Mutating a helical minibinder against a DUF4326 domain-containing protein

A glutamate near the end of the target's chain stood out in this binding site, placing a negative charge right beside a patch of leucine, isoleucine and phenylalanine side chains. The target was a DUF4326 domain-containing protein, and the binder was a 68-residue minibinder that met it with two helices. All structures and binding effects described here were predicted by a model, and experiments might show something different.

Target sequence: MFFEYNDENIYPIVVNKYKEPYDVYIGRGSKWGNPFTHIKNRDTKAEFIVNTREESISKYREWIFNKIENGEITIDELLELSGKKLGCFCKPKSCHGDVLVEIVSALLDELSNNN

Starting binder: ESMAMRNVKMFITLAVNALKRLIAELRRLIREGKGQSPEGRRTARKIRDVRQLIRRLMRRLRRLEAAQ

Computed backbone of the complex, before any changes:
Amino acid sequence: MFFEYNDENIYPIVVNKYKEPYDVYIGRGSKWGNPFTHIKNRDTKAEFIVNTREESISKYREWIFNKIENGEITIDELLELSGKKLGCFCKPKSCHGDVLVEIVSALLDELSNNN
Amino acid sequence: ESMAMRNVKMFITLAVNALKRLIAELRRLIREGKGQSPEGRRTARKIRDVRQLIRRLMRRLRRLEAAQ
């Protein structure tokens, strides 16, 4: 196996960082942060403004795929999220963290089936 | 294009990029006289495993494309 892991709590989950402990911050300012926001209520510069939460998440998914294609995100970086509580303020609402959970969980399943 | 197909394509890209890095690392180790060291042998095993993963992923992609 190229990457080592075990069955115990291998999938990441998104948690609300104000309601419970987290291992990895995934919000604005982190490498996993979503540059697409649907919230317009600050006098600070936003990266990109979109109309809805769903559009924000969709744009983030394509952005992550492009980073993977360009080699800016590696398999080892994604696997570092294994078993981690990913801290954001979004839950219980959907957010970009759900994209990360989906990708990493699918990758872990793929590697597990290789056995 | 289904989500399953997008995932498999993404995993192939990740694996190919990892393979390129591992091959470059093994070449470096060989130049340094470390090709048969524990590190060199470990890197060679990783290369073999990633090649097998890529072959399996390519078969899966072909099946998904045929079903489309």
């Amino acid at each position: 196996m190229f990457f080592e892991y075990n069955d115990e709590n291998i999938y990441p989950i998104v948690v609300n960082k104000y309601k419970e402990p987290y291992d990895v911050y995934i919000g604005r300012g982190s490498k996993w942060g979503n540059p697409f926001t649907h919230i317009k209520n600050r006098d600070t510069k936003a990266e990109f403004i979109v109309n809805t939460r769903e559009e924000s998440i969709s744009k983030y998914r394509e952005w992550i795929f492009n980073k993977i294609e360009n080699g800016e995100i590696t398999i080892d970086e994604l696997l570092e999220l294994s078993g981690k509580k990913l801290g954001c303020f979004c839950k219980p609402k959907s957010c970009h963290g759900d994209v990360l959970v989906e990708i990493v969980s699918a990758l872990l399943d793929e590697l597990s089936n290789n056995n | 294009e289904s989500m399953a197909m997008r995932n498999v394509k993404m995993f192939i890209t990740l694996a190919v990029n990892a393979l390129k890095r591992l091959i470059a690392e093994l070449r470096r180790l060989i130049r340094e006289g470390k090709g048969q060291s524990p590190e060199g042998r470990r890197t060679a095993r990783k290369i073999r495993d990633v090649r097998q993963l890529i072959r399996r992923l390519m078969r899966r992609l072909r099946r998904l494309e045929a079903a489309q």

On the binder's first helix, M10, F11, T13 and L14 covered a largely nonpolar target surface that included F65, I68, I75, L78, I103 and L107, while binder R6 formed a salt bridge with target E62. On the second helix, V50 and L53 rested against target F2 and L111 respectively, and binder L57 and R60 met that glutamate, E110. Each variant was made from the best design so far, called the baseline, and compared with it.

The first variant combined L to M at position 14 with R to H at position 60, and it was predicted to bind far worse. Binder L14 had nestled among target I68, T74, I75 and L78, and binder R60 had formed a salt bridge with target E110. Methionine is more flexible than leucine, and histidine is shorter than arginine and mostly uncharged, so either mutation could have been costly. The variant could not be placed reliably on the target, and the two effects could not be separated.

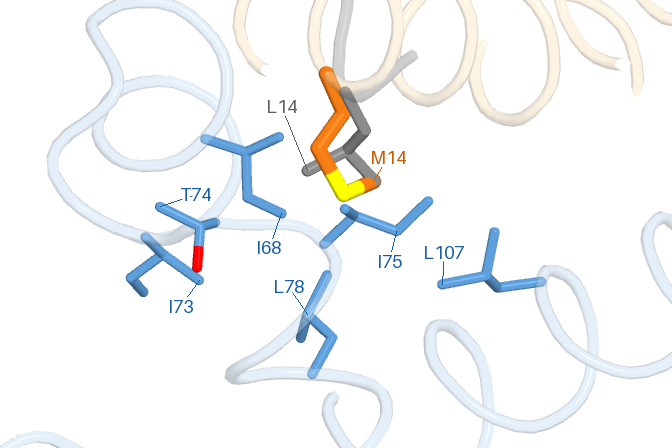
L to M at binder position 14, with the old side chain in gray, the new one in orange and target residues including I68, T74, I75 and L78 in blue. Here and below, any dashes link polar atoms that lie close in one sampled model; the text follows the consensus of the predictions, so the two can differ.

For L to Y at position 14 alone, the predicted effect was strongly negative. No trustworthy bound arrangement emerged. The hollow that leucine had filled between target I68, I75 and L78 probably could not accept a large, flat ring tipped with a hydroxyl.

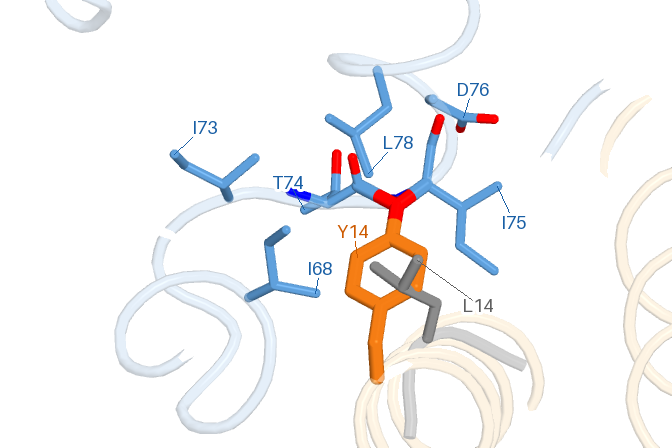
L to Y at binder position 14, beside target I68, T74, I75 and L78.

A variant with M to Y at position 10 was predicted to bind much worse. On the first helix, binder M10 had lain against target F65, I68 and I103, and with tyrosine the placement of the binder became uncertain. Methionine can bend to follow a surface, whereas a rigid ring may have held the helix away from it.

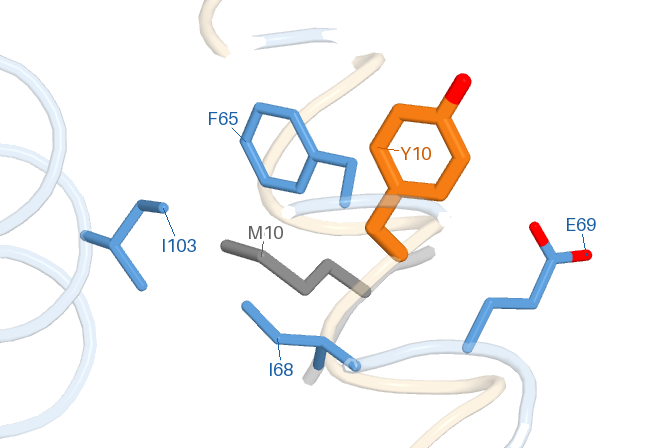
M to Y at binder position 10, with target F65, I68, E69 and I103.

On the second helix, L to F at position 53 had a large positive predicted effect. Leucine had touched only target L111, but phenylalanine also reached F2 and E110. Its broad ring apparently spanned the space between the start of the target's chain and its last helix. Nearby, binder D49 came to rest on target F2, and binder R56 gained a hydrogen bond to the backbone of target N113 and contact with N115. This variant became the baseline.

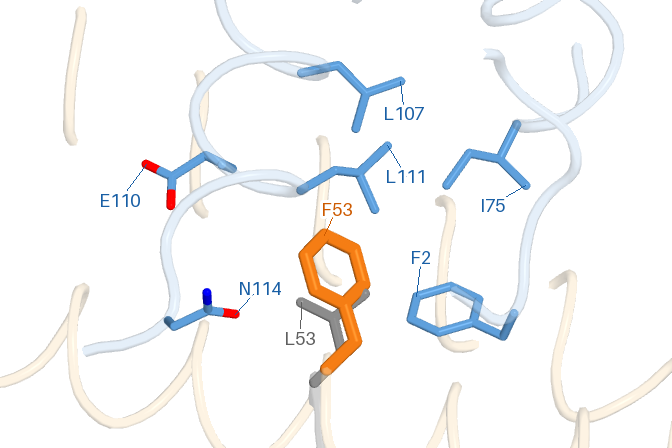
L to F at binder position 53, among target F2, L107, E110 and L111.

With R to H at position 56, the design was predicted to bind better. Arginine had hydrogen bonded to the backbone of target E110, L111 and N113 and leaned on N115. Histidine kept the bond to the E110 backbone, added one to its side chain, and sat against target N113 and N114. Binder F53 gained contact with target N114, although both it and binder D49 lost touch with target F2. A compact ring able to hydrogen bond may have suited this helix end better than a long, mobile chain. H56 joined F53 in the baseline.

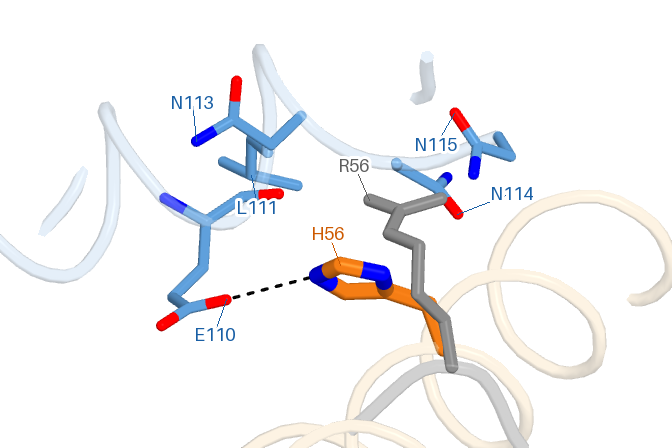
R to H at binder position 56, with target E110, L111, N113, N114 and N115.

Pairing K to F at position 46 with Q to R at position 52 left predicted binding about the same. Binder K46 had made no lasting contact, and phenylalanine merely grazed target M1 and F3. At position 52, both side chains only brushed target N114 and N115. These positions seemed too peripheral to matter much, and neither mutation was kept.

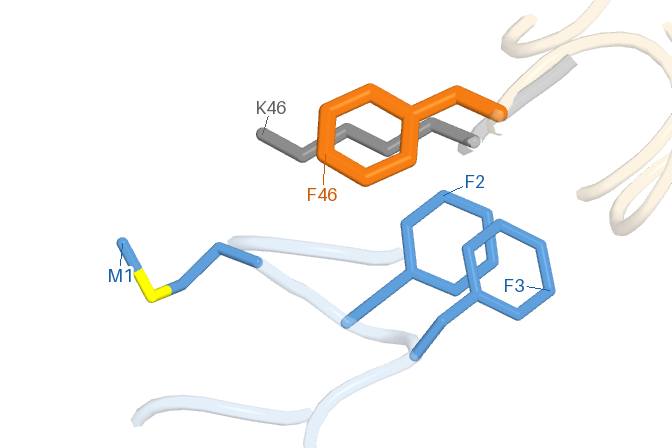
K to F at binder position 46, near target M1, F2 and F3.

The predicted effect of H to E at position 56 was strongly negative. Histidine had hydrogen bonded to target E110, while the variant had no dependable placement. A likely reason was that glutamate brought a negative charge next to E110 and could not donate a hydrogen bond to the backbone oxygens there.

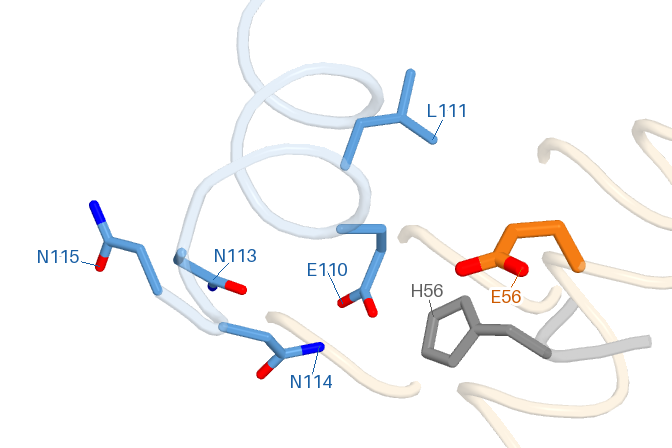
H to E at binder position 56, beside target E110, N113 and N114.

The variant with H to K at position 56 was predicted to bind worse. Lysine hydrogen bonded to the backbone of target E110 and N113 and touched N115, but lacked the bond to the E110 side chain. Contacts between binder F53 and target N114, and between binder M3 and target R61, also disappeared. Since both lysine and arginine trailed histidine, shape and hydrogen bond geometry seemed to count for more here than positive charge.

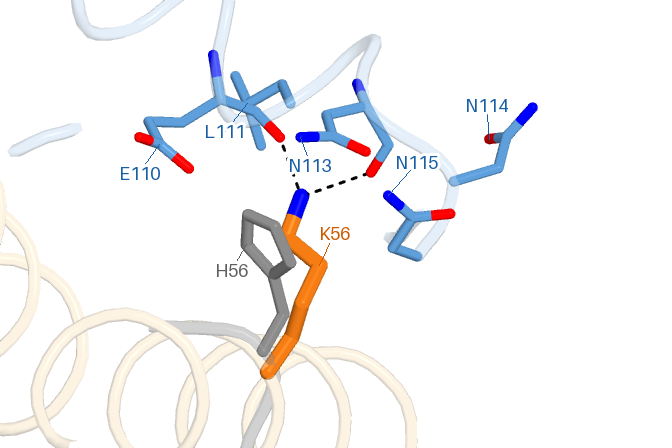
H to K at binder position 56, with target E110, N113, N114 and N115.

Combining L to Y at position 14 with D to I at position 49 gave a design predicted to bind far worse. In this baseline, binder L14 still sat among target I68, T74, I75 and L78, whereas binder D49 had no consistent partner. The new complex was too uncertain to interpret. Tyrosine at 14 had already been damaging alone, which made it the likelier cause and left the effect of isoleucine at 49 unknown.

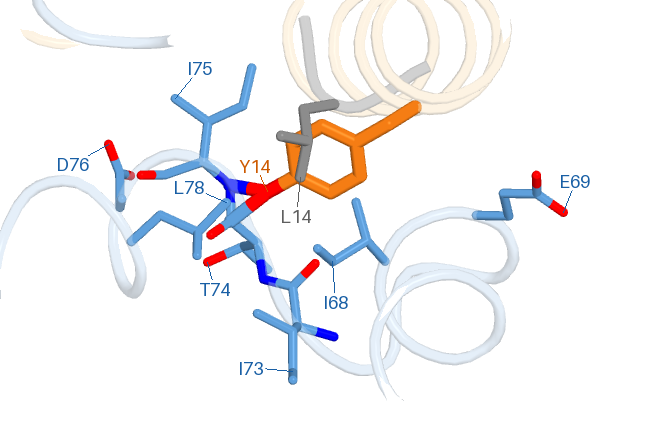
L to Y at binder position 14, with target I68, T74, I75 and L78.

On its own, Q to R at position 52 had an essentially neutral predicted effect. Glutamine had skimmed target N114 and N115, and arginine settled more fully against N115. Contact with the very last residue of a chain, which is often mobile, may have been worth little. The baseline kept Q52.

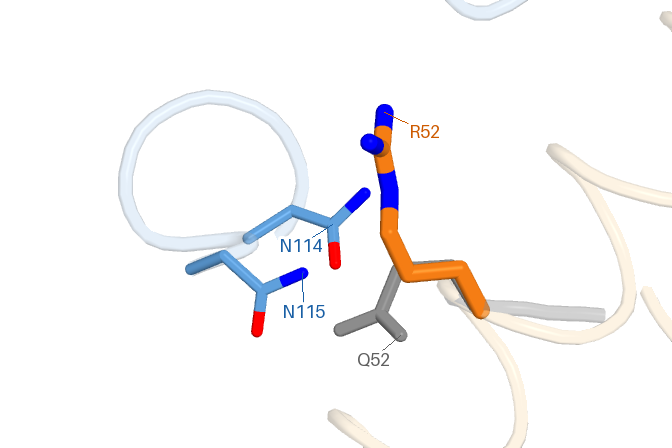
Q to R at binder position 52, next to target N114 and N115.

Back on the first helix, M to A at position 10 together with T to I at position 13 had a positive predicted effect. Alanine still touched target F65 and I68 but no longer reached I103, and binder position 13 shifted its contact from target I68 to E69. Binder M3 also gained packing against target F65, as did binder H56 against target E110. Alanine favors helices and may have let this one settle more comfortably, while isoleucine offered more nonpolar surface than threonine. Neither mutation was tested alone, so the credit belonged to the pair, and both entered the baseline.

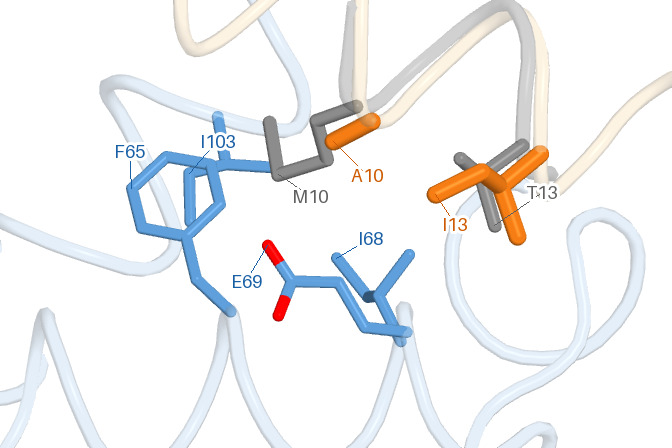
M to A at binder position 10 and T to I at position 13, with target F65, I68, E69 and I103.

A variant carrying D to G at position 49 and L to D at position 57 was predicted to bind much worse. Binder D49 had by now been resting on target F3, and glycine only just reached F2. Binder L57 had lain against target E110, so aspartate put like charges close together, although it did hydrogen bond to target N114. Binder H56 lost its hydrogen bonds to target E110 and binder F53 lost target L107, while binder A18 gained target F3. Repulsion was a plausible cause, but glycine could also have loosened the second helix.

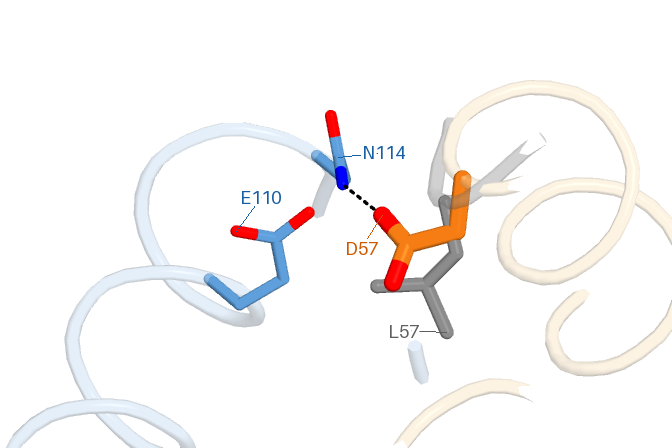
L to D at binder position 57, beside target E110 and N114.

Predicted binding was about unchanged by V to L at position 50. Valine had contacted target F2, and the longer leucine reached F3 as well. The extra contact brought no evident benefit, which suggested that either aliphatic side chain served at this loop. V50 stayed in the baseline.

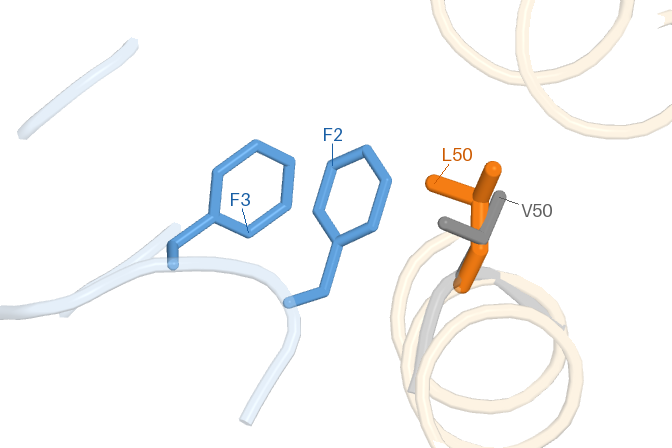
V to L at binder position 50, with target F2 and F3.

For F to Y at position 11 with R to M at position 21, the predicted effect was large and negative. Binder F11 had covered target A106, L107 and E110, and binder R21 had leaned on target T74. No reliable complex was obtained for the variant. Tyrosine might have buried a hydroxyl without a partner, but the loss of arginine could not be excluded as a cause.

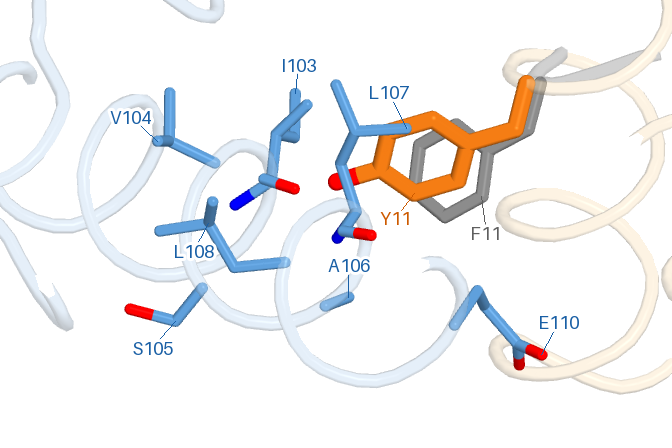
F to Y at binder position 11, with the variant overlaid on the baseline's pose near target A106, L107 and E110.

With F to I at position 11 and L to R at position 57, the design was predicted to bind far worse. Isoleucine touched the same target residues as phenylalanine had. Arginine replaced leucine's packing on target E110 with a salt bridge to it and hydrogen bonds to the backbone of E110 and N113. Binder N7 and H56 gained contacts with target A106 and N115 respectively, but binder M3 lost target F65, and binder F53 lost target L107 and N114. These mixed changes did not clearly explain so large a drop, though the new polar bonds may have failed to repay the lost packing.

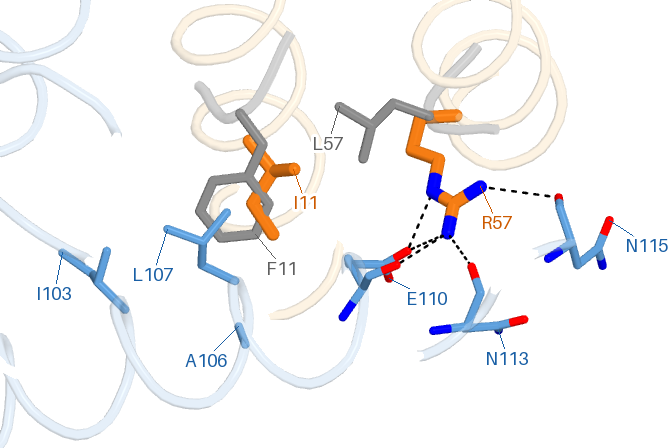
F to I at binder position 11 and L to R at position 57, among target A106, L107, E110 and N113.

Changing H to D at position 56 had a strongly negative predicted effect. Histidine had bonded to target E110 and nestled against N113 and N114, whereas the variant found no well-defined place on the target. The result matched that of glutamate, supporting the inference that an acid of either length was unwelcome beside E110.

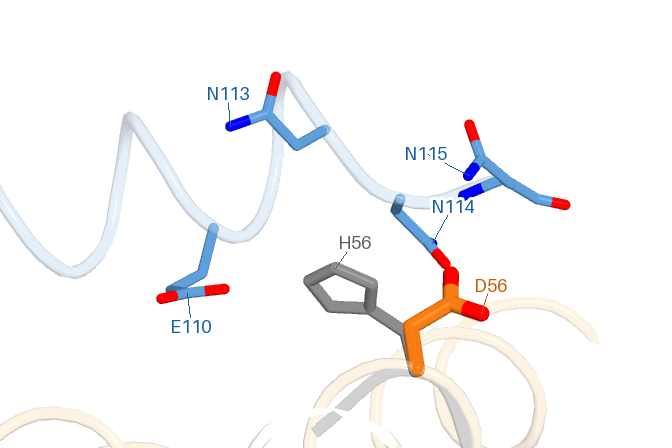
H to D at binder position 56, with the variant overlaid on the baseline's pose near target E110, N113, N114 and N115.

The best design overall carried M to A at position 10, T to I at position 13, L to F at position 53 and R to H at position 56. It was predicted to bind far better than the start, and its interface was modelled with confidence.

Final binder: ESMAMRNVKAFIILAVNALKRLIAELRRLIREGKGQSPEGRRTARKIRDVRQFIRHLMRRLRRLEAAQ

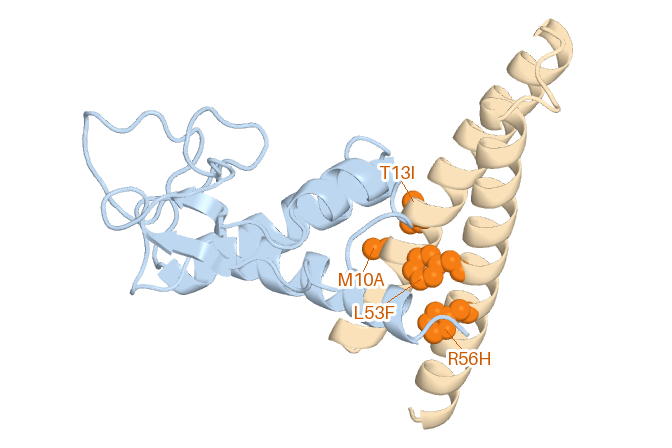
The whole final complex, with the target in pale blue, the binder in pale orange and the side chains that differ from the start as orange spheres.

On the binder's first helix, the predictions favored closely fitting nonpolar side chains: leucine at 14 among target I68, I75 and L78, phenylalanine at 11 over target A106 and L107, and alanine at 10 paired with isoleucine at 13. On the second helix, they favored phenylalanine at 53 against target L107 and L111, and histidine at 56 hydrogen bonding to target E110. Binder L57 and R60 completed the surroundings of that glutamate, although they, like F11, were only ever changed alongside another position.

The substitutions tried at binder positions 46, 50 and 52 made little predicted difference. What the predictions disfavored was tyrosine at 10 or 14, an acid at 56 and, less certainly, a charge of either sign at 57. Overall, they favored a binder that fitted the nonpolar patch without crowding it and offered target E110 a compact hydrogen bond donor with no negative charge alongside.